Biochemist: Which surface of this Patescibacteria ferredoxin does our antibody Fv cover? Both are numbered sequentially along each chain.

Target: MAKSKVITGETVELKIEIDQETCIGCGTCSVIAPDSFELDKNFKSCLKSPIKDNKKTILEAAQSCAVDAIKVIDNRSGKQLWPES

Starting Fv: VH: DVQLQESGPSLVKPSQTLSLTCSVTGDSDLTGFVSWIRKFPGNRLEYMGYVTYDGETFYNPSLKSRISITRDTSKNQYYLDLNSVTTEDTATYYCANRQLEYWGQGTLVTVSA VL: DIVLTQSPATLSVTPGNSVSLSCRASQSIRINLHWYQQKSHESPRLLIKFAGIPQSGIPSRFSGSGSGTDFTLSINSVETEDFGMYFCQQGATRHLTFGGGTKLEIK

Structure prediction before any mutation:
């Protein structure tokens, strides 16, 4: 059986986590930040290597996700920038 | 690119199971996910559900106990089974990829005694 | 369910004129709104994805705009081949939903 999967990646400024079980495959993240996100074979969001979009664009991509499958954390402080909590 | 083609019976009797096949060809990066959509007389479109390459499914809640979507990855075929049909299930049935960018040509299924 | 309300239901236009079709969502769907054309006896054809991105091969006279709950499909200088049904579709949930359609017909 395929397993739920958390995809992680980093830039200098950010840690990014994608909960593929929550992801619905809408593709919004890859449209907004095409140099950072793509869809895998099951149409789940995953990260490109390297992640090339800037912080603002990555945050916008995460914020566009209707199901909040993408978490963005400030790498220096450890503060979760998105989703807000 | 992806090409999809529906096949199956055009006439089904009430209370029977409607069974359709979607045959998919094309770019292997794009062929691992199939949706089923139907169009009723009067131009109303209804999303029925999907199955992924790994077998994850979603079913429209209005169809929940009657629908099954399965696949045979070795044949690149995807199957729709709709149980206990009534005349209200008369529609043109389409398969499409996940993002609904590529659609089959559609097959009209009539449910009639 | 996310309800998409399309207006007008029917739009009569003389070829060469421009038109706008409306789709309103019952809750924010951000940019997850897609537009389709369907002519008689044909499959739906994707025109605009993610509110404003034209699908490859779509004539430039088609454009889309909007975000959140209010979306517009614009057709500049309608051609006779453009007559048919137009549907919006949201992809913000697993339960994809379609609008009721706008029929574009010759005046």
């Amino acid at each position: 059986m395929a397993k739920s999967k958390v995809i992680t990646g980093e830039t200098v400024e950010l840690k990014i986590e994608i909960d593929q079980e929550t992801c619905i495959g809408c593709g919004t993240c890859s449209v907004i930040a095409p140099d950072s996100f793509e869809l895998d074979k099951n149409f789940k969001s995953c990260l490109k290597s390297p992640i090339k979009d800037n912080k603002k664009t990555i945050l916008e991509a995460a914020q566009s996700c209707a199901v909040d499958a993408i978490k963005v954390i400030d790498n220096r402080s450890g503060k979760q920038l998105w989703p807000e909590s | 690119d992806v090409q999809l083609q529906e096949s199956g019976p055009s006439l089904v009797k009430p209370s029977q199971t409607l069974s359709l096949t979607c045959s998919v060809t094309g770019d292997s990066d794009l062929t691992g996910f199939v949706s089923w959509i139907r169009k009723f007389p009067g131009n109303r479109l209804e999303y029925m559900g999907y199955v992924t390459y790994d077998g994850e499914t979603f079913y429209n809640p209005s169809l929940k106990s009657r629908i099954s979507i399965t696949r045979d990855t070795s044949k690149n075929q995807y199957y729709l089974d709709l149980n206990s049909v009534t005349t209200e299930d008369t529609a043109t049935y389409y398969c499409a990829n996940r993002q609904l960018e590529y659609w089959g040509q559609g097959t009209l299924v009539t449910v009639s005694a | 369910d996310i309800v998409l309300t399309q207006s007008p239901a029917t739009l009569s236009v003389t070829p060469g004129n421009s038109v706008s079709l409306s789709c309103r969502a019952s809750q924010s769907i951000r940019i997850n709104l897609h537009w389709y054309q369907q002519k008689s006896h044909e499959s739906p054809r994707l025109l605009i994805k993610f509110a404003g991105i034209p699908q490859s091969g779509i004539p430039s006279r088609f454009s889309g705009s909007g975000s959140g709950t209010d979306f517009t499909l614009s057709i500049n200088s309608v051609e006779t081949e453009d007559f048919g049904m137009y549907f919006c579709q949201q992809g913000a949930t697993r339960h994809l939903t379609f609008g009721g359609g706008t029929k574009l017909e010759i005046k």

Structural biologist: VH covers target residues Lys41 to Lys44, VL covers the helical residues Thr28, Val31, Ile32, Gln63 and Ser64, and both reach the Ile24 to Gly27 loop. All structures here, and all verdicts on whether binding strengthens, weakens or holds, are computed rather than measured.

Biochemist: What does VL Arg94 to Glu do in CDR-L3?

Structural biologist: Predicted affinity is about unchanged. Either side chain rests against the target's Ile24, so charge seems secondary here. The starting design remains our reference, the best so far.

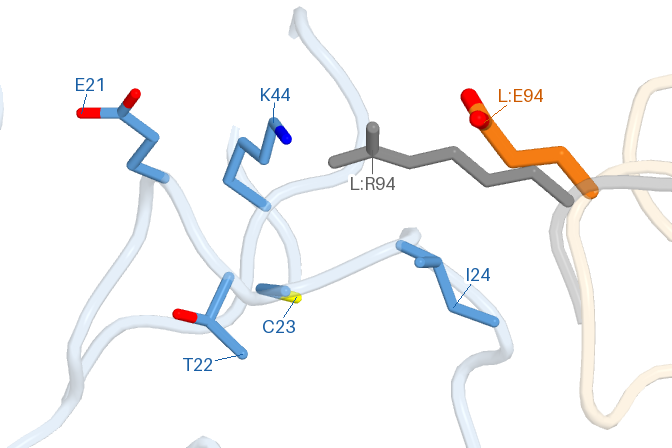
VL Arg94 to Glu near Ile24, with the old side chain gray, the new one orange and target residues blue. Each close-up shows one of several predicted models, with close polar atoms joined by dashes; some don't hold up in repeat predictions, and the text doesn't count them.

Biochemist: And VH Phe33 to Val in CDR-H1, with VH Tyr53 to Leu in CDR-H2?

Structural biologist: This variant is a better predicted binder and becomes the reference. Val33 keeps the contact with target Phe43 and adds Asn42, which also gains a hydrogen bond from VH Thr52. Leu53, like tyrosine, lies against target Lys41 and makes a backbone hydrogen bond to Asn42.

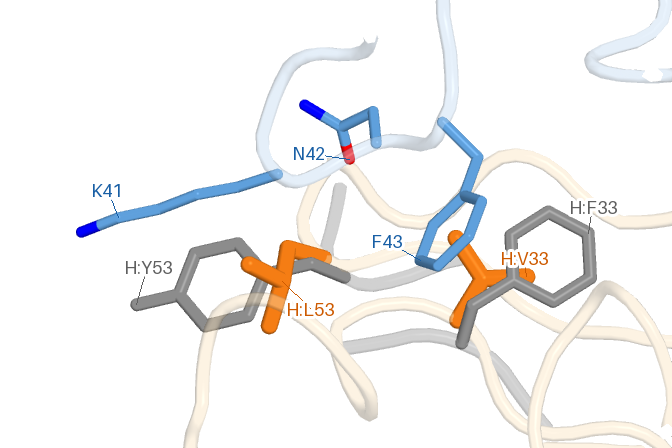
VH Phe33 to Val and Tyr53 to Leu beside Lys41, Asn42 and Phe43.

Biochemist: What about VH Gln99 to Glu in CDR-H3, plus VL Ile31 to Thr in CDR-L1?

Structural biologist: Predicted affinity falls. Glutamate cannot donate a hydrogen bond and loses glutamine's bond to the target's Cys26 backbone. The smaller Thr31 only grazes target Thr28, where isoleucine packed. Either mutation could be responsible.

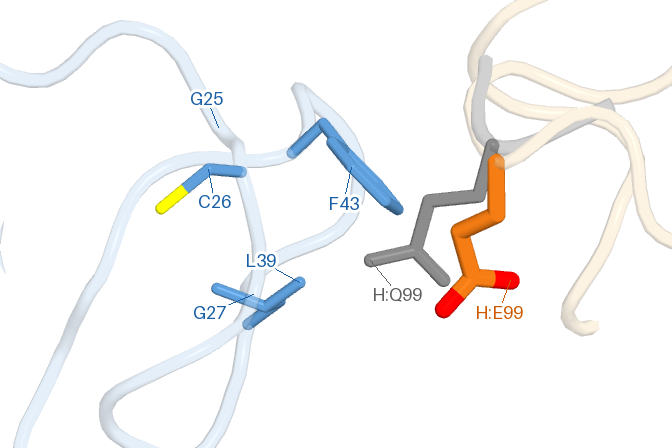
VH Gln99 to Glu near Cys26 and Phe43.

Biochemist: VH Arg98 to Val in CDR-H3, with VL Arg30 to Tyr in CDR-L1?

Structural biologist: The pair underperforms in silico. Both arginines give up hydrogen bonds to the target backbone, Arg98 at Ile24 and Arg30 at Gln63 and Cys65. Tyrosine adds packing on Thr28 and Ile32, apparently too little to compensate.

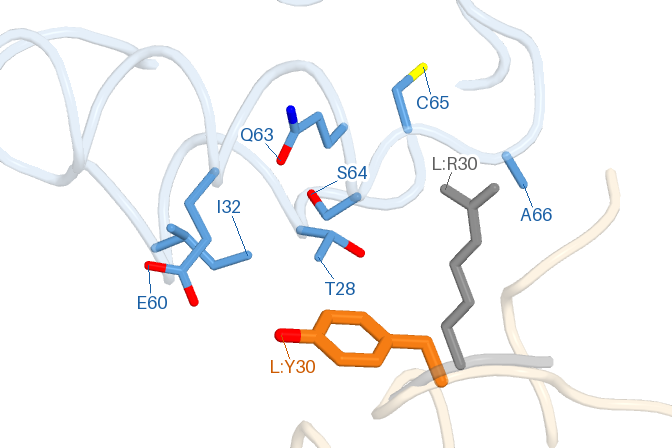
VL Arg30 to Tyr near Thr28, Ile32 and Gln63 to Cys65.

Biochemist: How does VH Gln99 to Ala fare alongside VL Phe50 to Trp in CDR-L2?

Structural biologist: They are predicted to be tolerated, leaving the reference in place. Ala99 still touches target Phe43 but loses the Cys26 hydrogen bond, which therefore looks dispensable. Trp50 covers Gly27, Thr28 and Val31 as phenylalanine did, but misses Cys26.

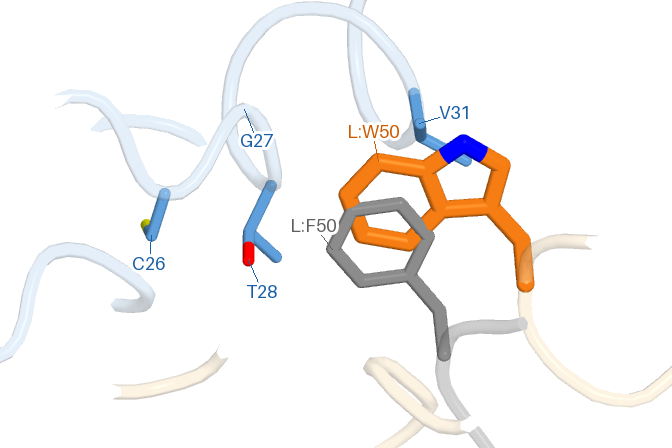
VL Phe50 to Trp beside Gly27, Thr28 and Val31.

Biochemist: VH Leu53 to His?

Structural biologist: Predicted affinity holds level. Histidine preserves the packing on target Lys41 and the backbone bond to Asn42. VH Thr52 loses its hydrogen bond at no evident cost.

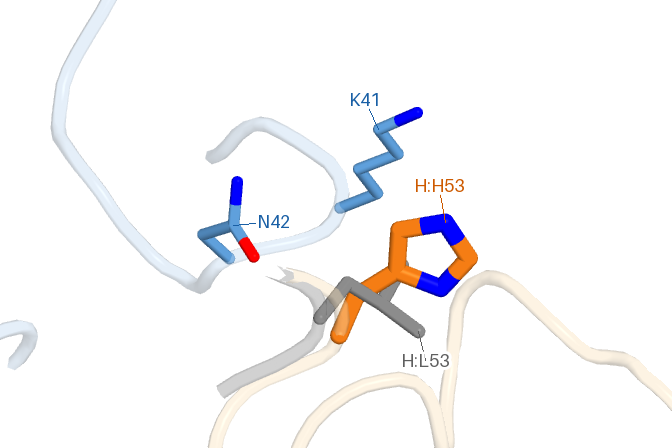
VH Leu53 to His beside Lys41 and Asn42.

Biochemist: What of VL Arg30 to Ser and Asn32 to Gly, both in CDR-L1?

Structural biologist: That gives a poorer predicted binder. Serine seems too short to reach the target backbone at Gln63 and Cys65, and glycine has no side chain to replace asparagine's hydrogen bond to Thr28.

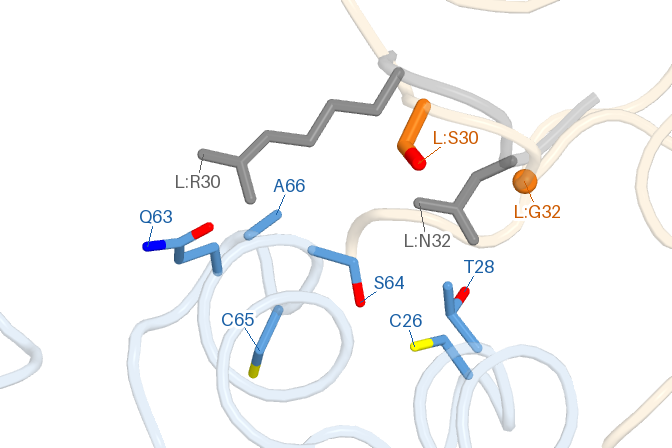
VL Arg30 to Ser and Asn32 to Gly near Thr28, Gln63 and Cys65.

Biochemist: And VL Asn32 to His with VL Arg94 to Val?

Structural biologist: Predicted affinity is lower. His32 trades the hydrogen bond to target Thr28 for one to the Ser64 backbone and packs on Cys26, Thr28 and Ala66, while Val94 retains Ile24. VL Ile31 and VH Thr52 lose contacts, but the cause of the decline is unclear.

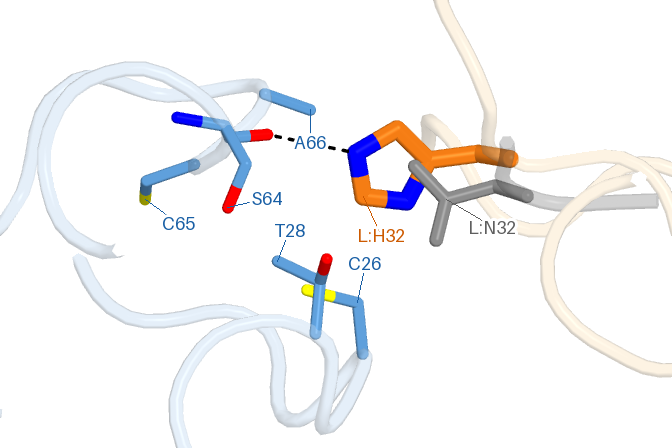
VL Asn32 to His near Cys26, Thr28, Ser64 and Ala66.

Biochemist: VH Leu53 to Thr, together with VL Ile31 to Leu?

Structural biologist: The combination is predicted to be damaging. Thr53 hardly reaches target Lys41 and loses the backbone bond to Asn42, while Leu31 slips off Thr28. Length may matter at the first position and branching at the second, but the effects are not separated.

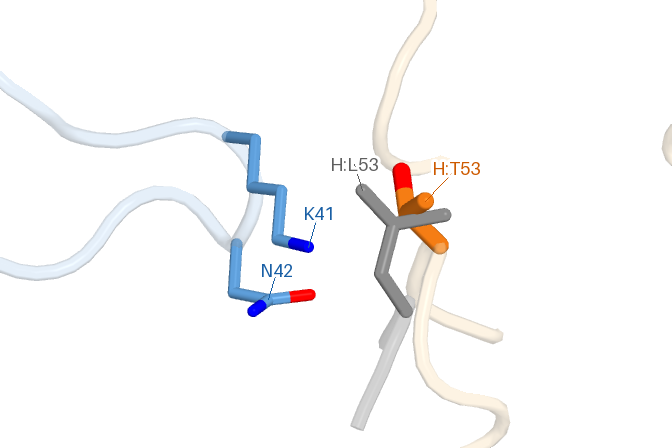
VH Leu53 to Thr beside Lys41 and Asn42.

Biochemist: What about VH Leu53 to Phe?

Structural biologist: It performs much like the reference in silico. Both target contacts persist, plausibly because any sufficiently large side chain can lie along Lys41, while the bond to Asn42 uses the backbone.

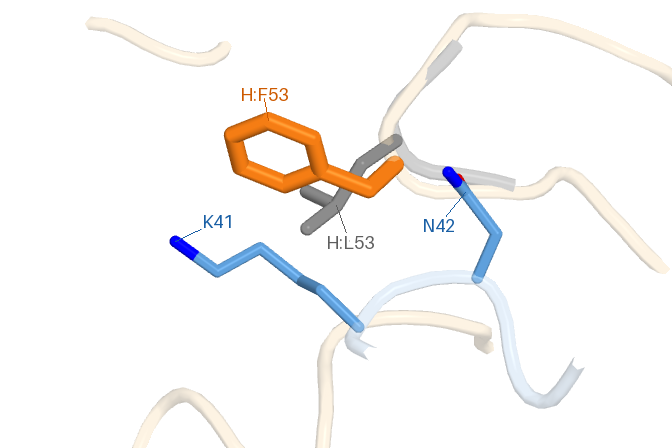
VH Leu53 to Phe beside Lys41 and Asn42.

Biochemist: VH Arg98 to Lys with VL Ile31 to Glu?

Structural biologist: Predicted affinity falls sharply. Lysine keeps arginine's contacts with target Ile24 and Phe43, whereas Glu31 leaves Thr28 and makes no stable contact. VL Asn32 and VH Thr52 also lose hydrogen bonds. I suspect the charge beside a largely nonpolar helix face, though lysine may contribute.

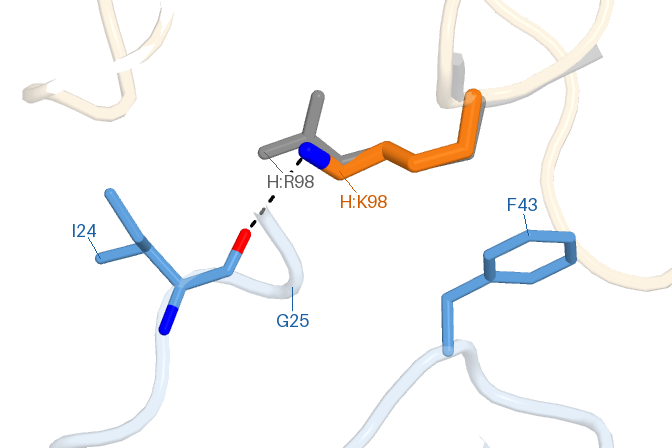
VH Arg98 to Lys near Ile24 and Phe43.

Biochemist: How about VL Thr93 to Tyr in CDR-L3?

Structural biologist: It underperforms in silico. Threonine only brushes target Ile24, whereas tyrosine packs on Val67, so the contacts do not explain the result.

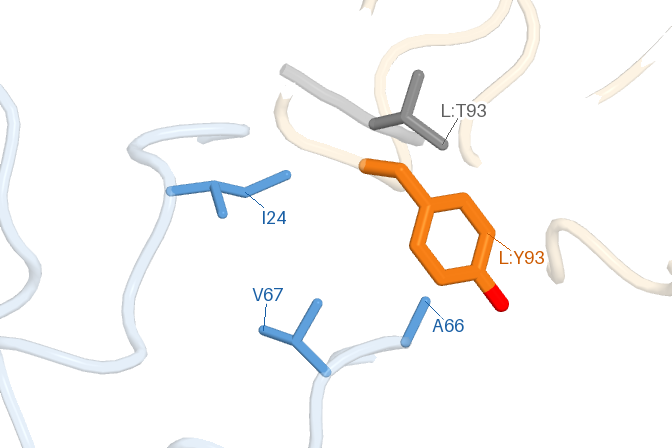
VL Thr93 to Tyr near Ile24 and Val67.

Biochemist: And VH Asp54 to Leu in CDR-H2?

Structural biologist: Predicted affinity is lower. Aspartate makes side-chain and backbone hydrogen bonds to target Asn42. Leucine merely packs there, and VH Thr52 loses its hold too. That amide evidently prefers a polar partner.

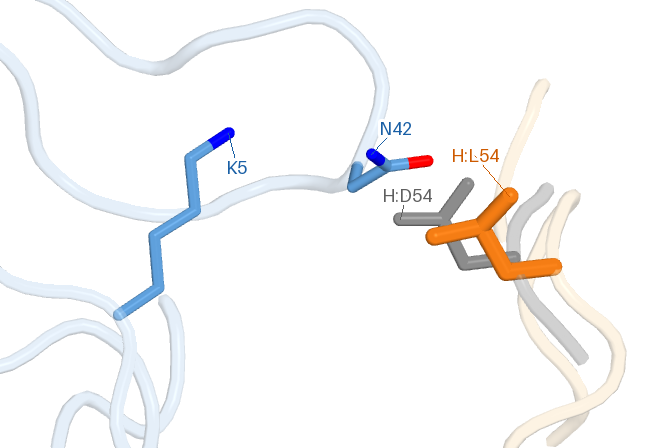
VH Asp54 to Leu beside Asn42.

Biochemist: VH Asp29 to Glu in CDR-H1, with VH Leu53 to Tyr?

Structural biologist: Predicted affinity stays about the same. Either acid only skims target Phe43, and tyrosine matches leucine's contacts. Since restoring tyrosine shows no cost here, the earlier gain probably owes more to Val33.

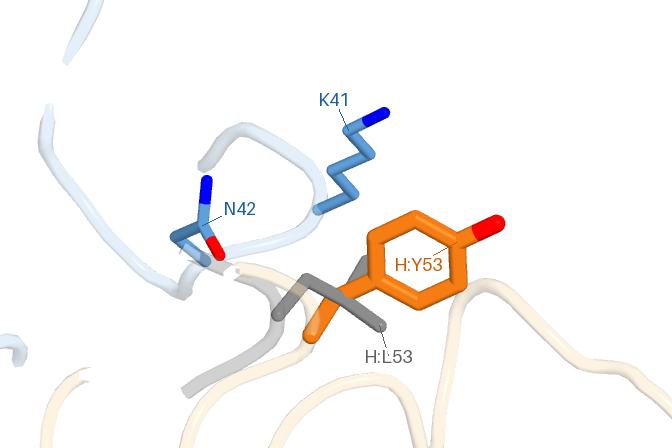
VH Leu53 to Tyr beside Lys41 and Asn42.

Biochemist: What does VL Phe50 to Val do?

Structural biologist: Predicted affinity rises, making this the reference. Valine leaves target Cys26 and Gly27, keeps Thr28 and Val31, and adds Ile32. VL Ile31 shifts from Thr28 to Ser64, and VL Asn32 gains a bond to the Ser64 backbone. A compact side chain may let CDR-L1 settle differently than either aromatic allows.

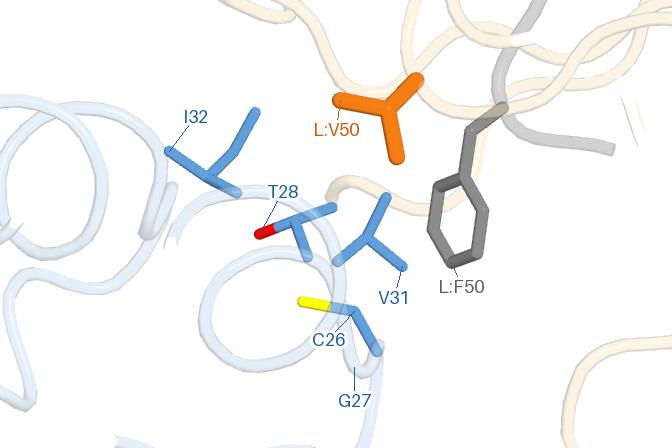
VL Phe50 to Val near Thr28, Val31 and Ile32.

Biochemist: And VL Arg30 to Lys, with VL Gly91 to His in CDR-L3?

Structural biologist: This variant outperforms in silico and takes over as the reference. Lysine preserves arginine's bonds to the target's Gln63 and Cys65 backbone and its current salt bridge to Asp68. Where glycine scarcely touched, His91 packs on Cys26 and hydrogen-bonds to Thr28. That suggests histidine drives the gain, although it is not tested alone.

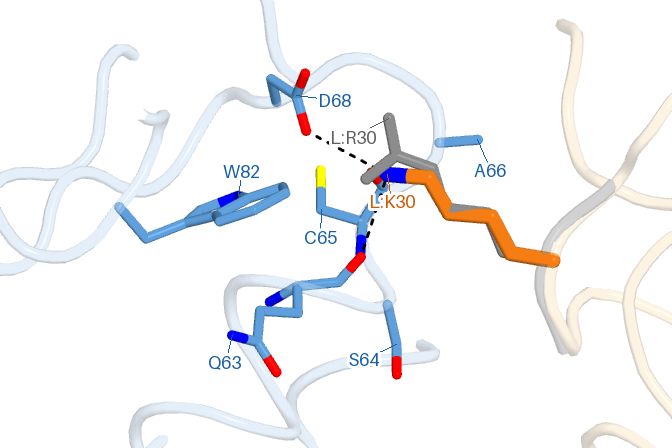
VL Arg30 to Lys near Gln63, Cys65 and Asp68.

Biochemist: VH Asp54 to Glu with VL Ile31 to Phe?

Structural biologist: It is a far poorer predicted binder. The longer Glu54 keeps a hydrogen bond to target Asn42 but loses the backbone one. Isoleucine nestled against Thr28, Ile32 and Ser64, while phenylalanine only grazes Ser64. Both may fit badly.

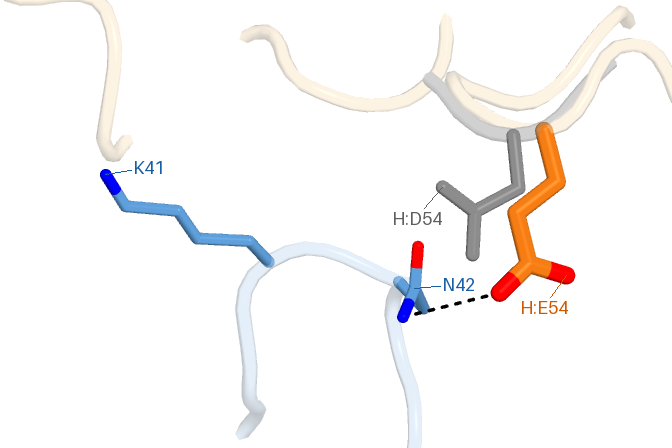
VH Asp54 to Glu beside Lys41 and Asn42.

Biochemist: And VH Asp29 to Leu?

Structural biologist: It is predicted to be neutral, so the reference stands. Leucine, like aspartate, makes only glancing contact around target Phe43, as suits a peripheral position.

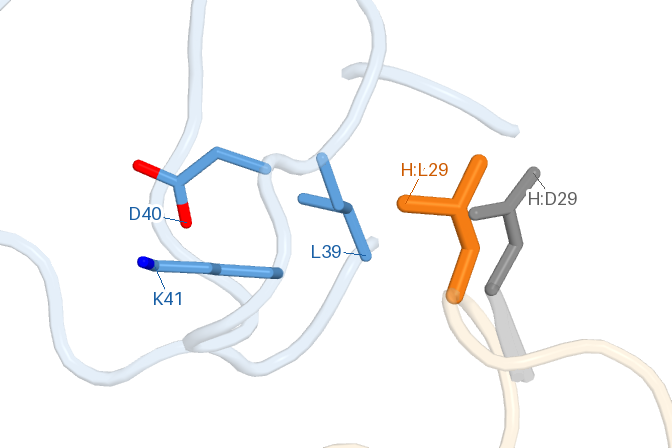
VH Asp29 to Leu near Leu39, Asp40 and Lys41.

Biochemist: Which design is best overall?

Structural biologist: The one carrying VH Val33 and Leu53 with VL Lys30, Val50 and His91. Its predicted affinity is much higher than the starting design's, and its interface is modelled confidently.

Final Fv: VH: DVQLQESGPSLVKPSQTLSLTCSVTGDSDLTGVVSWIRKFPGNRLEYMGYVTLDGETFYNPSLKSRISITRDTSKNQYYLDLNSVTTEDTATYYCANRQLEYWGQGTLVTVSA VL: DIVLTQSPATLSVTPGNSVSLSCRASQSIKINLHWYQQKSHESPRLLIKVAGIPQSGIPSRFSGSGSGTDFTLSINSVETEDFGMYFCQQHATRHLTFGGGTKLEIK

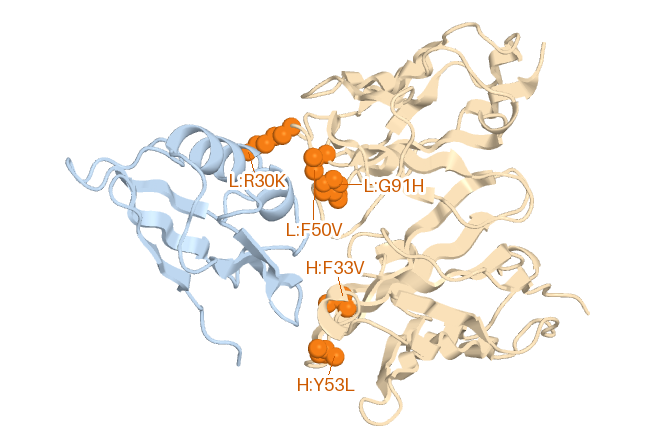
The final complex, target pale blue and binder pale orange, with side chains that differ from the start as orange spheres.

Biochemist: So what does this target want?

Structural biologist: Around target Lys41 to Phe43, the predictions favor valine at VH 33, leucine or a ring at VH 53, and the short, polar Asp54. VH Arg98 is worth keeping for the Ile24 backbone. On the helical face they favor compact, branched VL Ile31 and Val50, with VL Asn32 and His91 hydrogen-bonding to Thr28. VL 30 suits a long, positive side chain reaching Gln63, Cys65 and Asp68.

They disfavor leucine at VH 54 and tyrosine at VL 93. Every variant replacing VH Arg98, VL Ile31 or VL Asn32 is also a poorer predicted binder, though each carries a second mutation. VH 29 and VL 94 appear more forgiving.